Scientist: The target is a DUF72 domain-containing protein from Thermoprotei.

Target sequence: MEFFVGTSGWLYDWNEDSSLDWYVRYSGLNAIELNASFYRFPFRNQVLSWVRKGSSLRWSIKVHKYITHVKRLREDALDAWRRFKELFTPLDKYVDFYLFQLPPNFTYSGENAERIILFARENGLGWRFAVEFRNK

Starting minibinder: MKIFFLNIPLKKGRHRIPIIVILRDPTEEDREELLRVIRELVEAERRSEEDTPDAELRFARALLERMR

A model of the two together, with the target as the first chain:
């Protein structure tokens, strides 16, 4: 059994340098959830910096809100998803899963379940496709 | 490979970023032990009179240490 603990993001009052480097060196933790990616597609140089500094961590990546909240996993979200995922190619071997946090008004239904299934078939993630419901 | 993921909010009603836990290929016993340790640490934090800026870091470190 492998066991990993971390936080969502690394920018907290206890992070003396407000940096990933401090988190890796001094937090004592071995996992991280990337939360900033929910709000912005990262620049490639940011991802490369994360690889250089954070390769000892296990990563989860929170998927951008355009894909989950605006497009709500419709078929036309796949282009944005593929562009998003391509940016993470250098980090991907350290990523345990990609987290698709759905908005509160994305309720369980046959239509929504089928939408998730169809998206899963085309997203290329297999078991690394994680979905979080916030309502029901 | 099986992944068990938990998100643990430490404080009620205050804006807090949750602590994440990842287990790879856990047994049922591993999951039960994790939940037991989490309950113990949450109770210990509830007994604390002070809300310090590093409370979530202390909790995360204690959890990692207790679980090896």
């Amino acid at each position: 059994m492998e066991f990993f603990v971390g936080t969502s993001g690394w920018l907290y009052d206890w992070n003396e340098d407000s940096s990933l480097d401090w988190y890796v060196r001094y937090s004592g933790l071995n996992a991280i959830e990337l939360n900033a990616s929910f709000y912005r597609f990262p620049f490639r140089n940011q991802v490369l910096s994360w690889v250089r500094k954070g390769s000892s961590l296990r990563w989860s990546i929170k998927v951008h809100k355009y894909i989950t909240h605006v497009k709500r996993l419709r078929e036309d979200a796949l282009d944005a998803w593929r562009r998003f995922k391509e940016l993470f190619t250098p980090l991907d071997k350290y990523v345990d899963f990609y987290l698709f946090q759905l908005p509160p008004n994305f309720t369980y239904s046959g239509e929504n379940a089928e939408r998730i299934i169809l998206f899963a078939r085309e997203n290329g993630l297999g078991w690394r496709f994680a979905v979080e419901f916030r309502n029901k | 490979m099986k992944i068990f993921f938990l998100n643990i909010p430490l404080k009620k009603g205050r804006h807090r970023i949750p602590i994440i836990v990842i287990l790879r290929d856990p047994t049922e016993e591993d999951r039960e032990e994790l939940l037991r340790v989490i309950r113990e640490l949450v109770e210990a934090e509830r007994r604390s009179e002070e809300d310090t800026p590093d409370a979530e870091l202390r909790f995360a470190r204690a959890l990692l240490e207790r679980m090896r």

Colleague: All structures here are predicted, and the binding outcomes are computed from them rather than measured.

Scientist: Describe the change in predicted affinity from the binder replacements I20Y+M67E.

Colleague: Predicted affinity falls, so the starting binder remains the working design. I20, in the binder's second strand, makes a backbone hydrogen bond with target G6 and rests against target I32 and E33. M67, in its second helix, touches target F3. The mutant cannot be placed reliably. Tyrosine may crowd the strand pairing, or glutamate may suit the aromatic ring poorly.

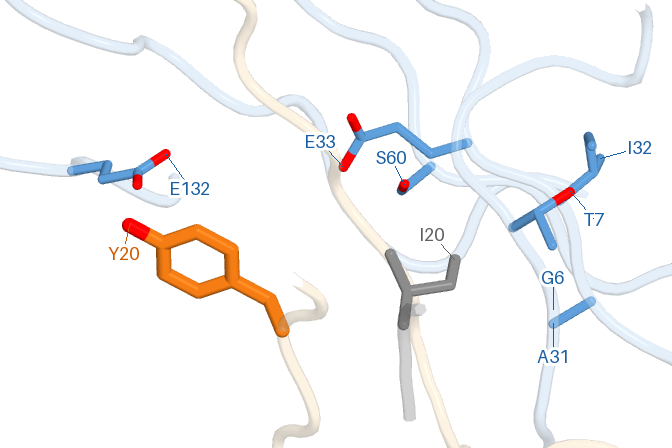
I20Y laid onto the earlier pose near target G6, I32 and E33, with the old side chain gray, the new one orange and target residues blue. Throughout, dashed lines are the polar contacts of just the one model drawn; some don't hold up in repeat predictions, and the text doesn't count them.

Scientist: Is it true that L23M is predicted to bind more poorly than the working design?

Colleague: No, it is predicted to bind more strongly, and becomes the working design. L23, in the second strand, lies against target F3. Methionine keeps that contact and also reaches target M1, so a longer, flexible side chain probably covers this hydrophobic patch better.

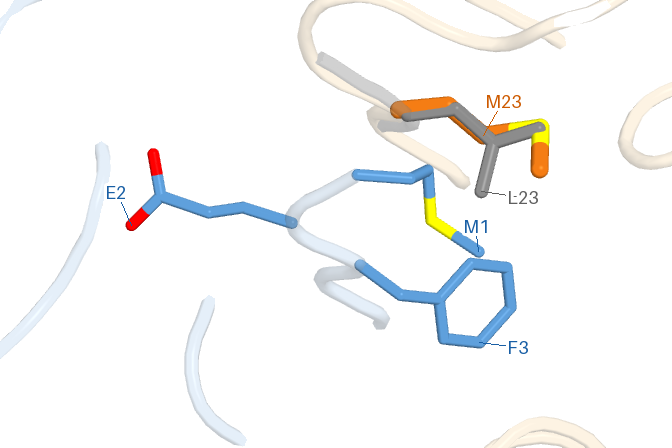
L23M with target M1, E2 and F3.

Scientist: What would you expect I3V+L63E to do to binding?

Colleague: Probably weaken it. I3, in the first strand, touches target D96 and F97, while L63, in the second helix, covers target F3 and V5. Neither new residue keeps a lasting contact, and the binder sits differently. Burying a charge at 63 could be costly, but the shorter valine may contribute too.

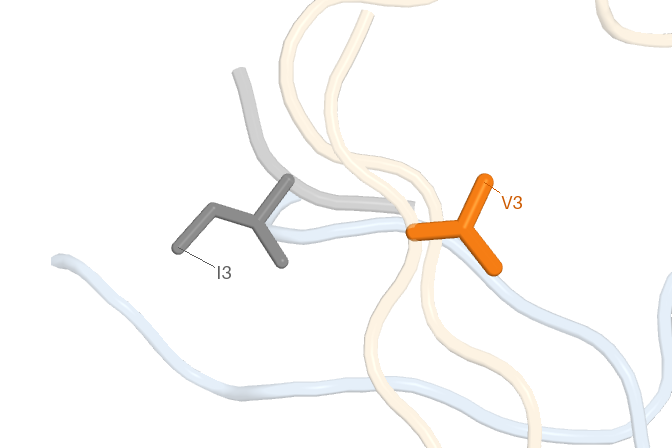
I3V with the old binder laid onto the new pose and no target residue close enough to draw.

Scientist: What's the predicted outcome of L57H+L63F?

Colleague: A large reduction. Both leucines belong to the second helix, with L57 nestled against target W14, S27 and L29, and L63 against target F3 and V5. No dependable binding arrangement emerges for the mutant. Rigid rings, one of them polar, may fit badly here, though their effects cannot be separated.

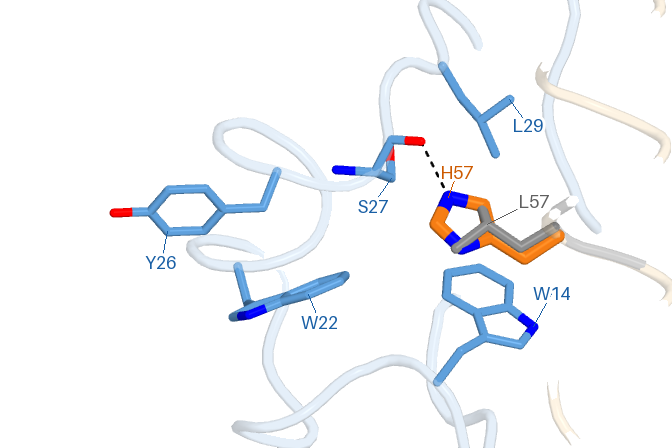
L57H with target W14, Y26, S27 and L29.

Scientist: How does predicted affinity change with M67F?

Colleague: It holds steady, and we keep methionine. Phenylalanine meets target F3 just as M67 does, and binder E56 picks up target Y12. A ring seems to fit at the end of this helix without offering any advantage.

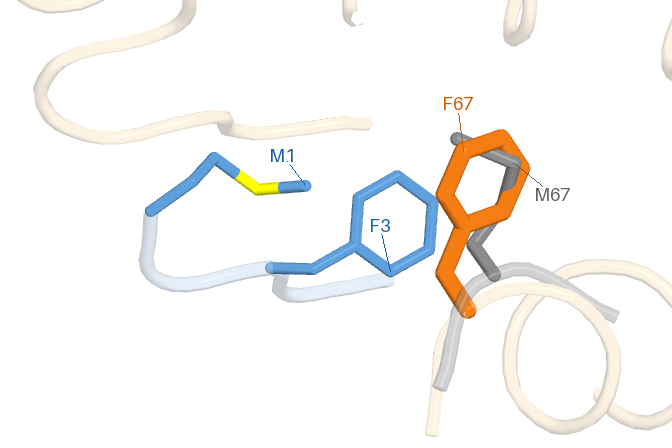
M67F with target M1 and F3.

Scientist: Does A44E lower predicted binding relative to the working design?

Colleague: No, predicted binding is comparable, and A44 stays. Neither alanine nor glutamate at this position in the first helix consistently touches the target, which probably explains the indifference.

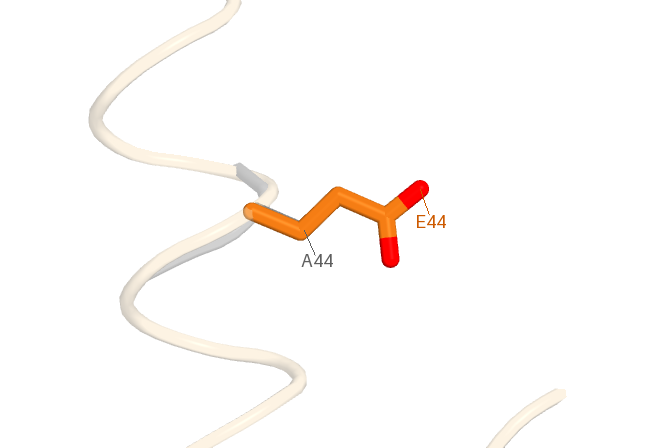
A44E, with no target residue close enough to draw.

Scientist: What should F5M+I20A do to binding strength, if anything?

Colleague: The prediction is that they weaken it. F5, in the first strand, sits against target F97 and L99, whereas methionine contacts target E33 instead. A20 keeps the backbone bond to target G6 but gives up isoleucine's packing with target G6, T7, I32 and E33. The strands still pair, so lost side-chain packing at either position is the likely cost.

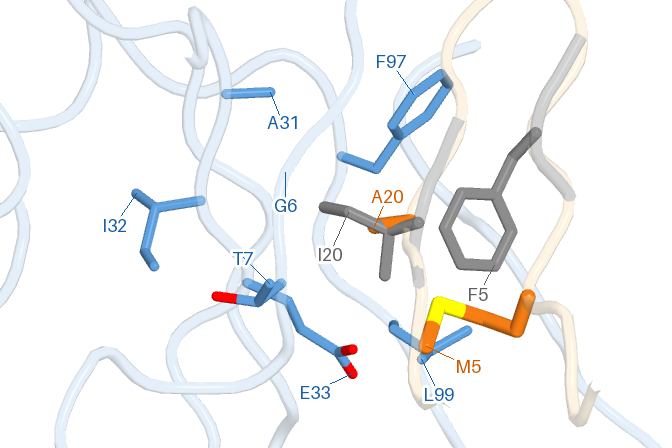
F5M+I20A with target G6, T7, I32, E33, F97 and L99.

Scientist: And the computed outcome of I3R+I17V?

Colleague: An improvement, and this pair goes into the working design. Like isoleucine, R3 touches target D96 and F97, but it adds a salt bridge with D96 and reaches target R128, despite the positive charges of target R58 and R128 nearby. V17, in the second strand, retains isoleucine's contact with target Y12, and binder K2 now meets target W127. The salt bridge is a plausible cause, but neither replacement is isolated.

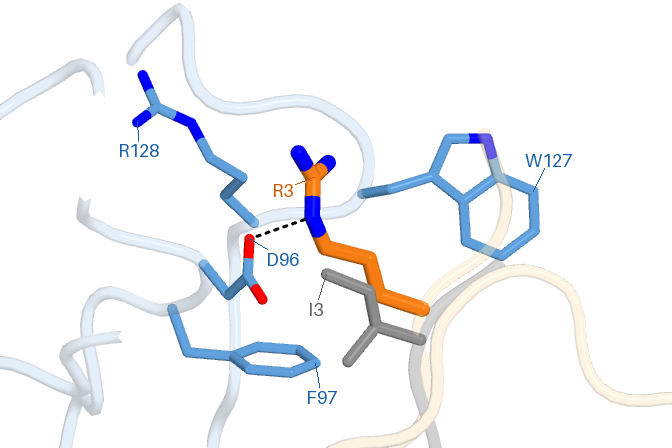
I3R with target D96, F97, W127 and R128.

Scientist: Describe what M1F+I22L does to predicted affinity.

Colleague: It falls. Binder residue 1, in a loop, only grazes target W127 in either form. L22 preserves isoleucine's backbone bond to target F4 and its packing with target F4, D96 and F97, and adds target R58. Binder V17, however, loses target Y12. Leucine's different branching might shift the strand, but the contacts don't clearly explain the drop.

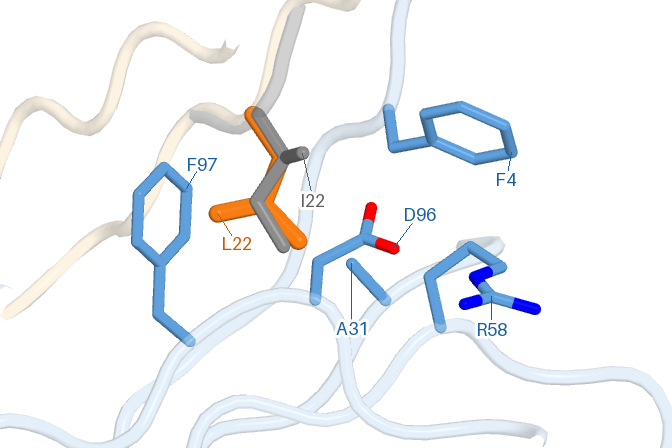
I22L with target F4, R58, D96 and F97.

Scientist: Is H15Y expected to bind less well than the working design?

Colleague: No, the prediction is about the same, so H15 stays. Although it lies in the second strand, neither histidine nor tyrosine makes a persistent contact with the target.

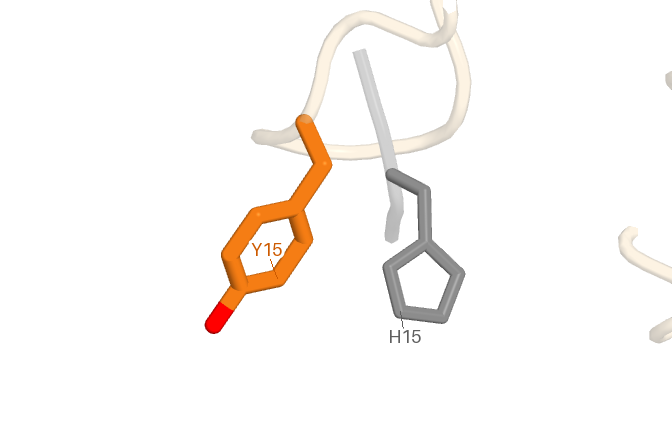
H15Y, with no target residue close enough to draw.

Scientist: What effect would you expect from M67S?

Colleague: Probably none, and it is not carried forward. Serine still touches target F3 and adds a hydrogen bond to its backbone. Elsewhere, binder R3 loses its salt bridge with target D96, while binder M1 settles against target D96, F97 and W127. These changes may offset one another. With phenylalanine also neutral, position 67 looks tolerant of size.

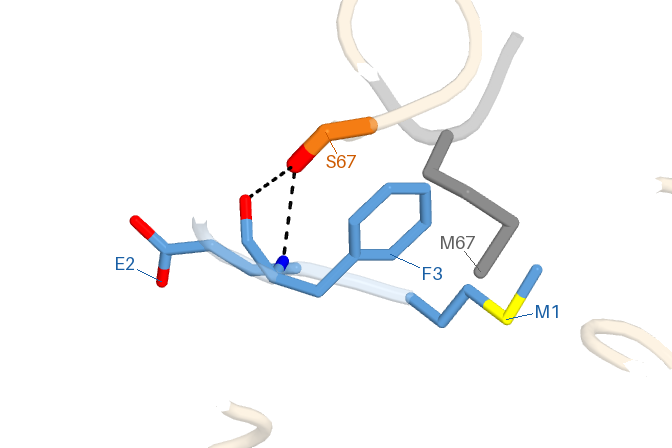
M67S with target M1, E2 and F3.

Scientist: What's the modelled outcome of P18D?

Colleague: An improvement, making this the working design. Aspartate keeps proline's backbone hydrogen bond with target S8, though not its packing there. The new contacts appear elsewhere: binder N7 hydrogen-bonds to target E132, and binder I22 reaches target R58. Proline fits poorly in most strands, so removing it may let the second strand settle better.

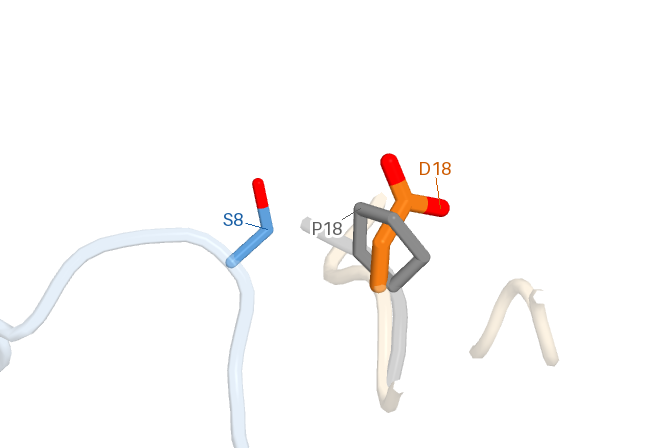
P18D with target S8.

Scientist: How does predicted affinity respond to F5R+A60M?

Colleague: It falls sharply. R5 leaves the hydrophobic patch that F5 covers, target F97, L99 and A130, for salt bridges with target E33 and E132. Binder R3 also switches from target D96 to E33. In the second helix, A60 touches only target L29, while methionine reaches target V5, T7 and W14 as well. The new contacts may reflect a displaced binder more than a good fit.

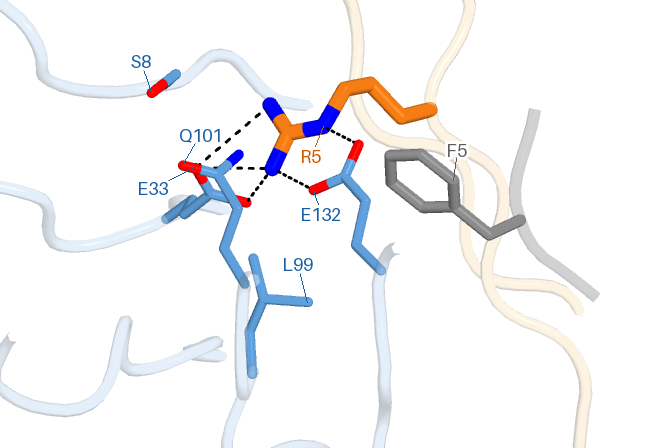
F5R near target E33, L99 and E132, with the old binder laid onto the new pose.

Scientist: Is it true that E32A has weaker predicted binding than the working design?

Colleague: No, the two are comparable, and we keep the glutamate. Binder position 32, in the first helix, has no regular target partner before or after, so its charge seems to matter little.

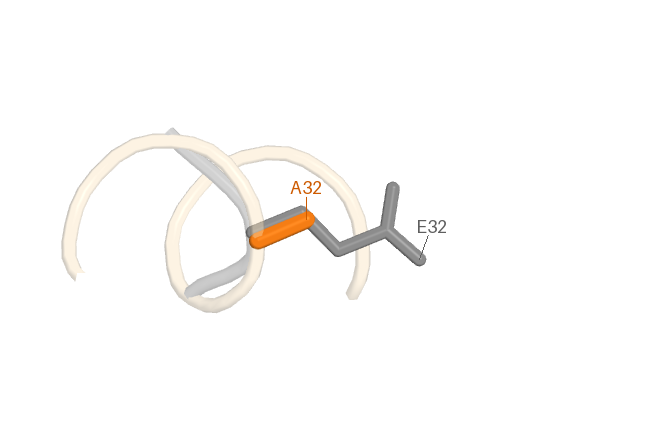
E32A, with no target residue close enough to draw.

Scientist: What do you expect R24H to do to binding?

Colleague: Probably nothing, so R24 remains. At this end of the second strand, arginine forms salt bridges with target E2 and D96 but sits near the like-charged target R58. Histidine keeps the backbone bond to target E2 and the packing with target E2, F4 and R58, and hydrogen-bonds to D96. Losing both attraction and repulsion may roughly balance out.

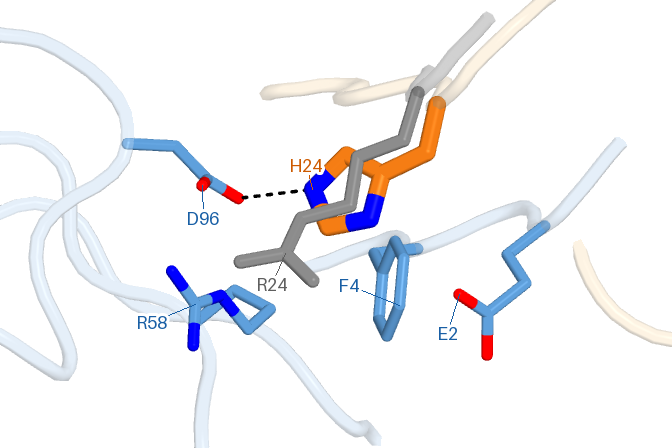
R24H with target E2, F4, R58 and D96.

Scientist: What outcome is predicted for F5R+I19V?

Colleague: A large reduction. R5 again trades the hydrophobic patch for target E33 and E132, and binder R3 again loses target D96. In the second strand, I19 only brushes target V5, G6 and T7, while valine rests against V5. The shared arginine is the natural suspect, though this pair does not isolate it.

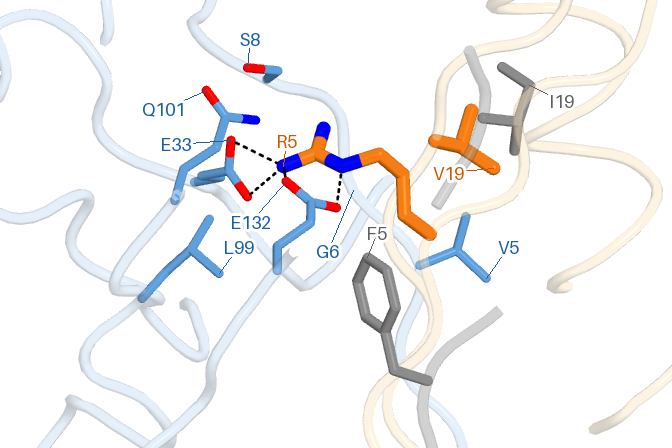
F5R+I19V near target V5, E33, L99 and E132, with the old binder laid onto the new pose.

Scientist: Describe the change in predicted affinity with K2R+R24H.

Colleague: It holds steady, and neither is kept. K2, in the opening loop, leans on target W127, which arginine scarcely reaches. H24 again swaps salt bridges for a hydrogen bond to target D96 while keeping its backbone bond to target E2. Since R24H alone is neutral, K2R appears to matter little.

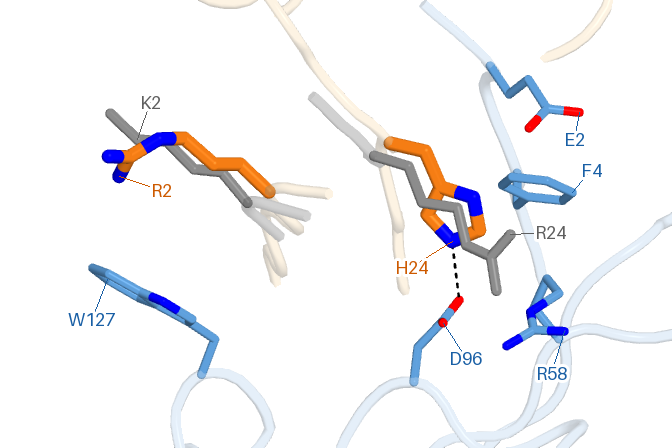
K2R+R24H with target E2, F4, R58, D96 and W127.

Scientist: Does R3K+F5Y come out weaker than the working design in the predictions?

Colleague: No, predicted binding is comparable, and the working design stands. K3 preserves the salt bridge with target D96. Y5 still covers target F97, L99 and A130, and adds a hydrogen bond to target E33, while binder N7 loses its bond to target E132. Retaining the charge at 3 and the ring at 5 seems sufficient.

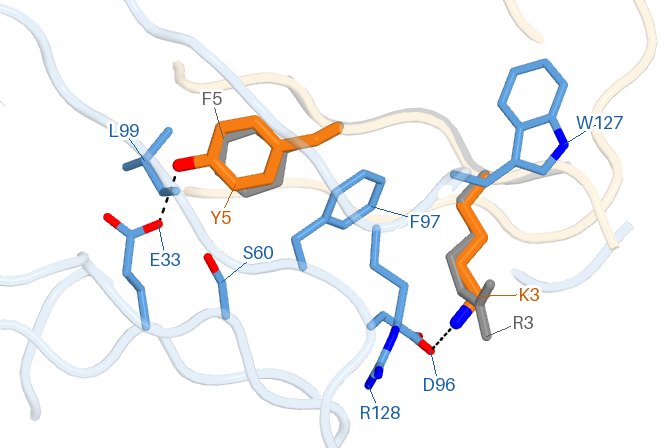
R3K+F5Y with target E33, D96, F97, L99 and R128.

Scientist: What would you expect from F5R alone?

Colleague: Probably weaker binding, so F5 stays. Arginine forms the same salt bridges with target E33 and E132 and abandons target F97, L99 and A130, while binder R3 loses target D96. The charge pairs apparently cannot make up for the ring's packing. The predicted loss is larger with A60M or I19V, so each seems to add a cost alongside R5.

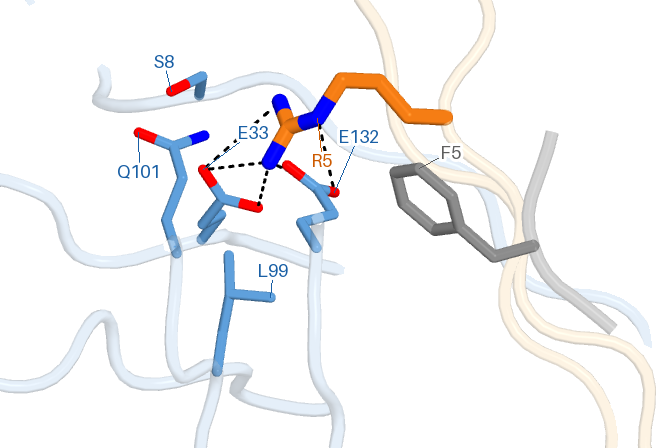
F5R near target E33, L99 and E132, with the old binder laid onto the new pose.

Scientist: Which design is best overall?

Colleague: The one carrying L23M, I3R+I17V and P18D. Its interface is confidently modelled, and its predicted binding is far better than the starting binder's.

Final sequence: MKRFFLNIPLKKGRHRVDIIVIMRDPTEEDREELLRVIRELVEAERRSEEDTPDAELRFARALLERMR

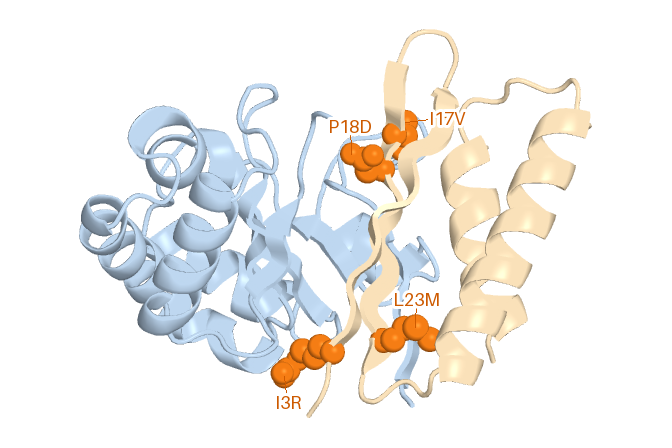
The final complex, with the target pale blue, the binder pale orange and side chains that differ from the start as orange spheres.

Scientist: What does this target want from a binder?

Colleague: The predictions favor a paired strand flanked by hydrophobic side chains. Binder positions 18, 20, 22 and 24 make backbone hydrogen bonds with target S8, G6, F4 and E2. Along that strand, aspartate is preferred to proline at 18, and methionine to leucine at 23, beside target M1 and F3. Isoleucine is the safer choice at 20 and 22, although its replacements there come only in pairs.

In the first strand, the predictions favor an aromatic ring at 5 against target F97, L99 and A130, and probably arginine or lysine at 3 beside target D96. In the second helix, leucines at 57 and 63 cover target W14, L29, F3 and V5, and mutants that replace them, always alongside another change, fare worse. Binder positions 15, 24, 32, 44 and 67 tolerate the single replacements tried.

The clearest thing to avoid is arginine at 5, where trading hydrophobic packing for salt bridges lowers predicted affinity. On weaker evidence, avoid very large or very small side chains at 20, and charges or rings in place of those helix leucines.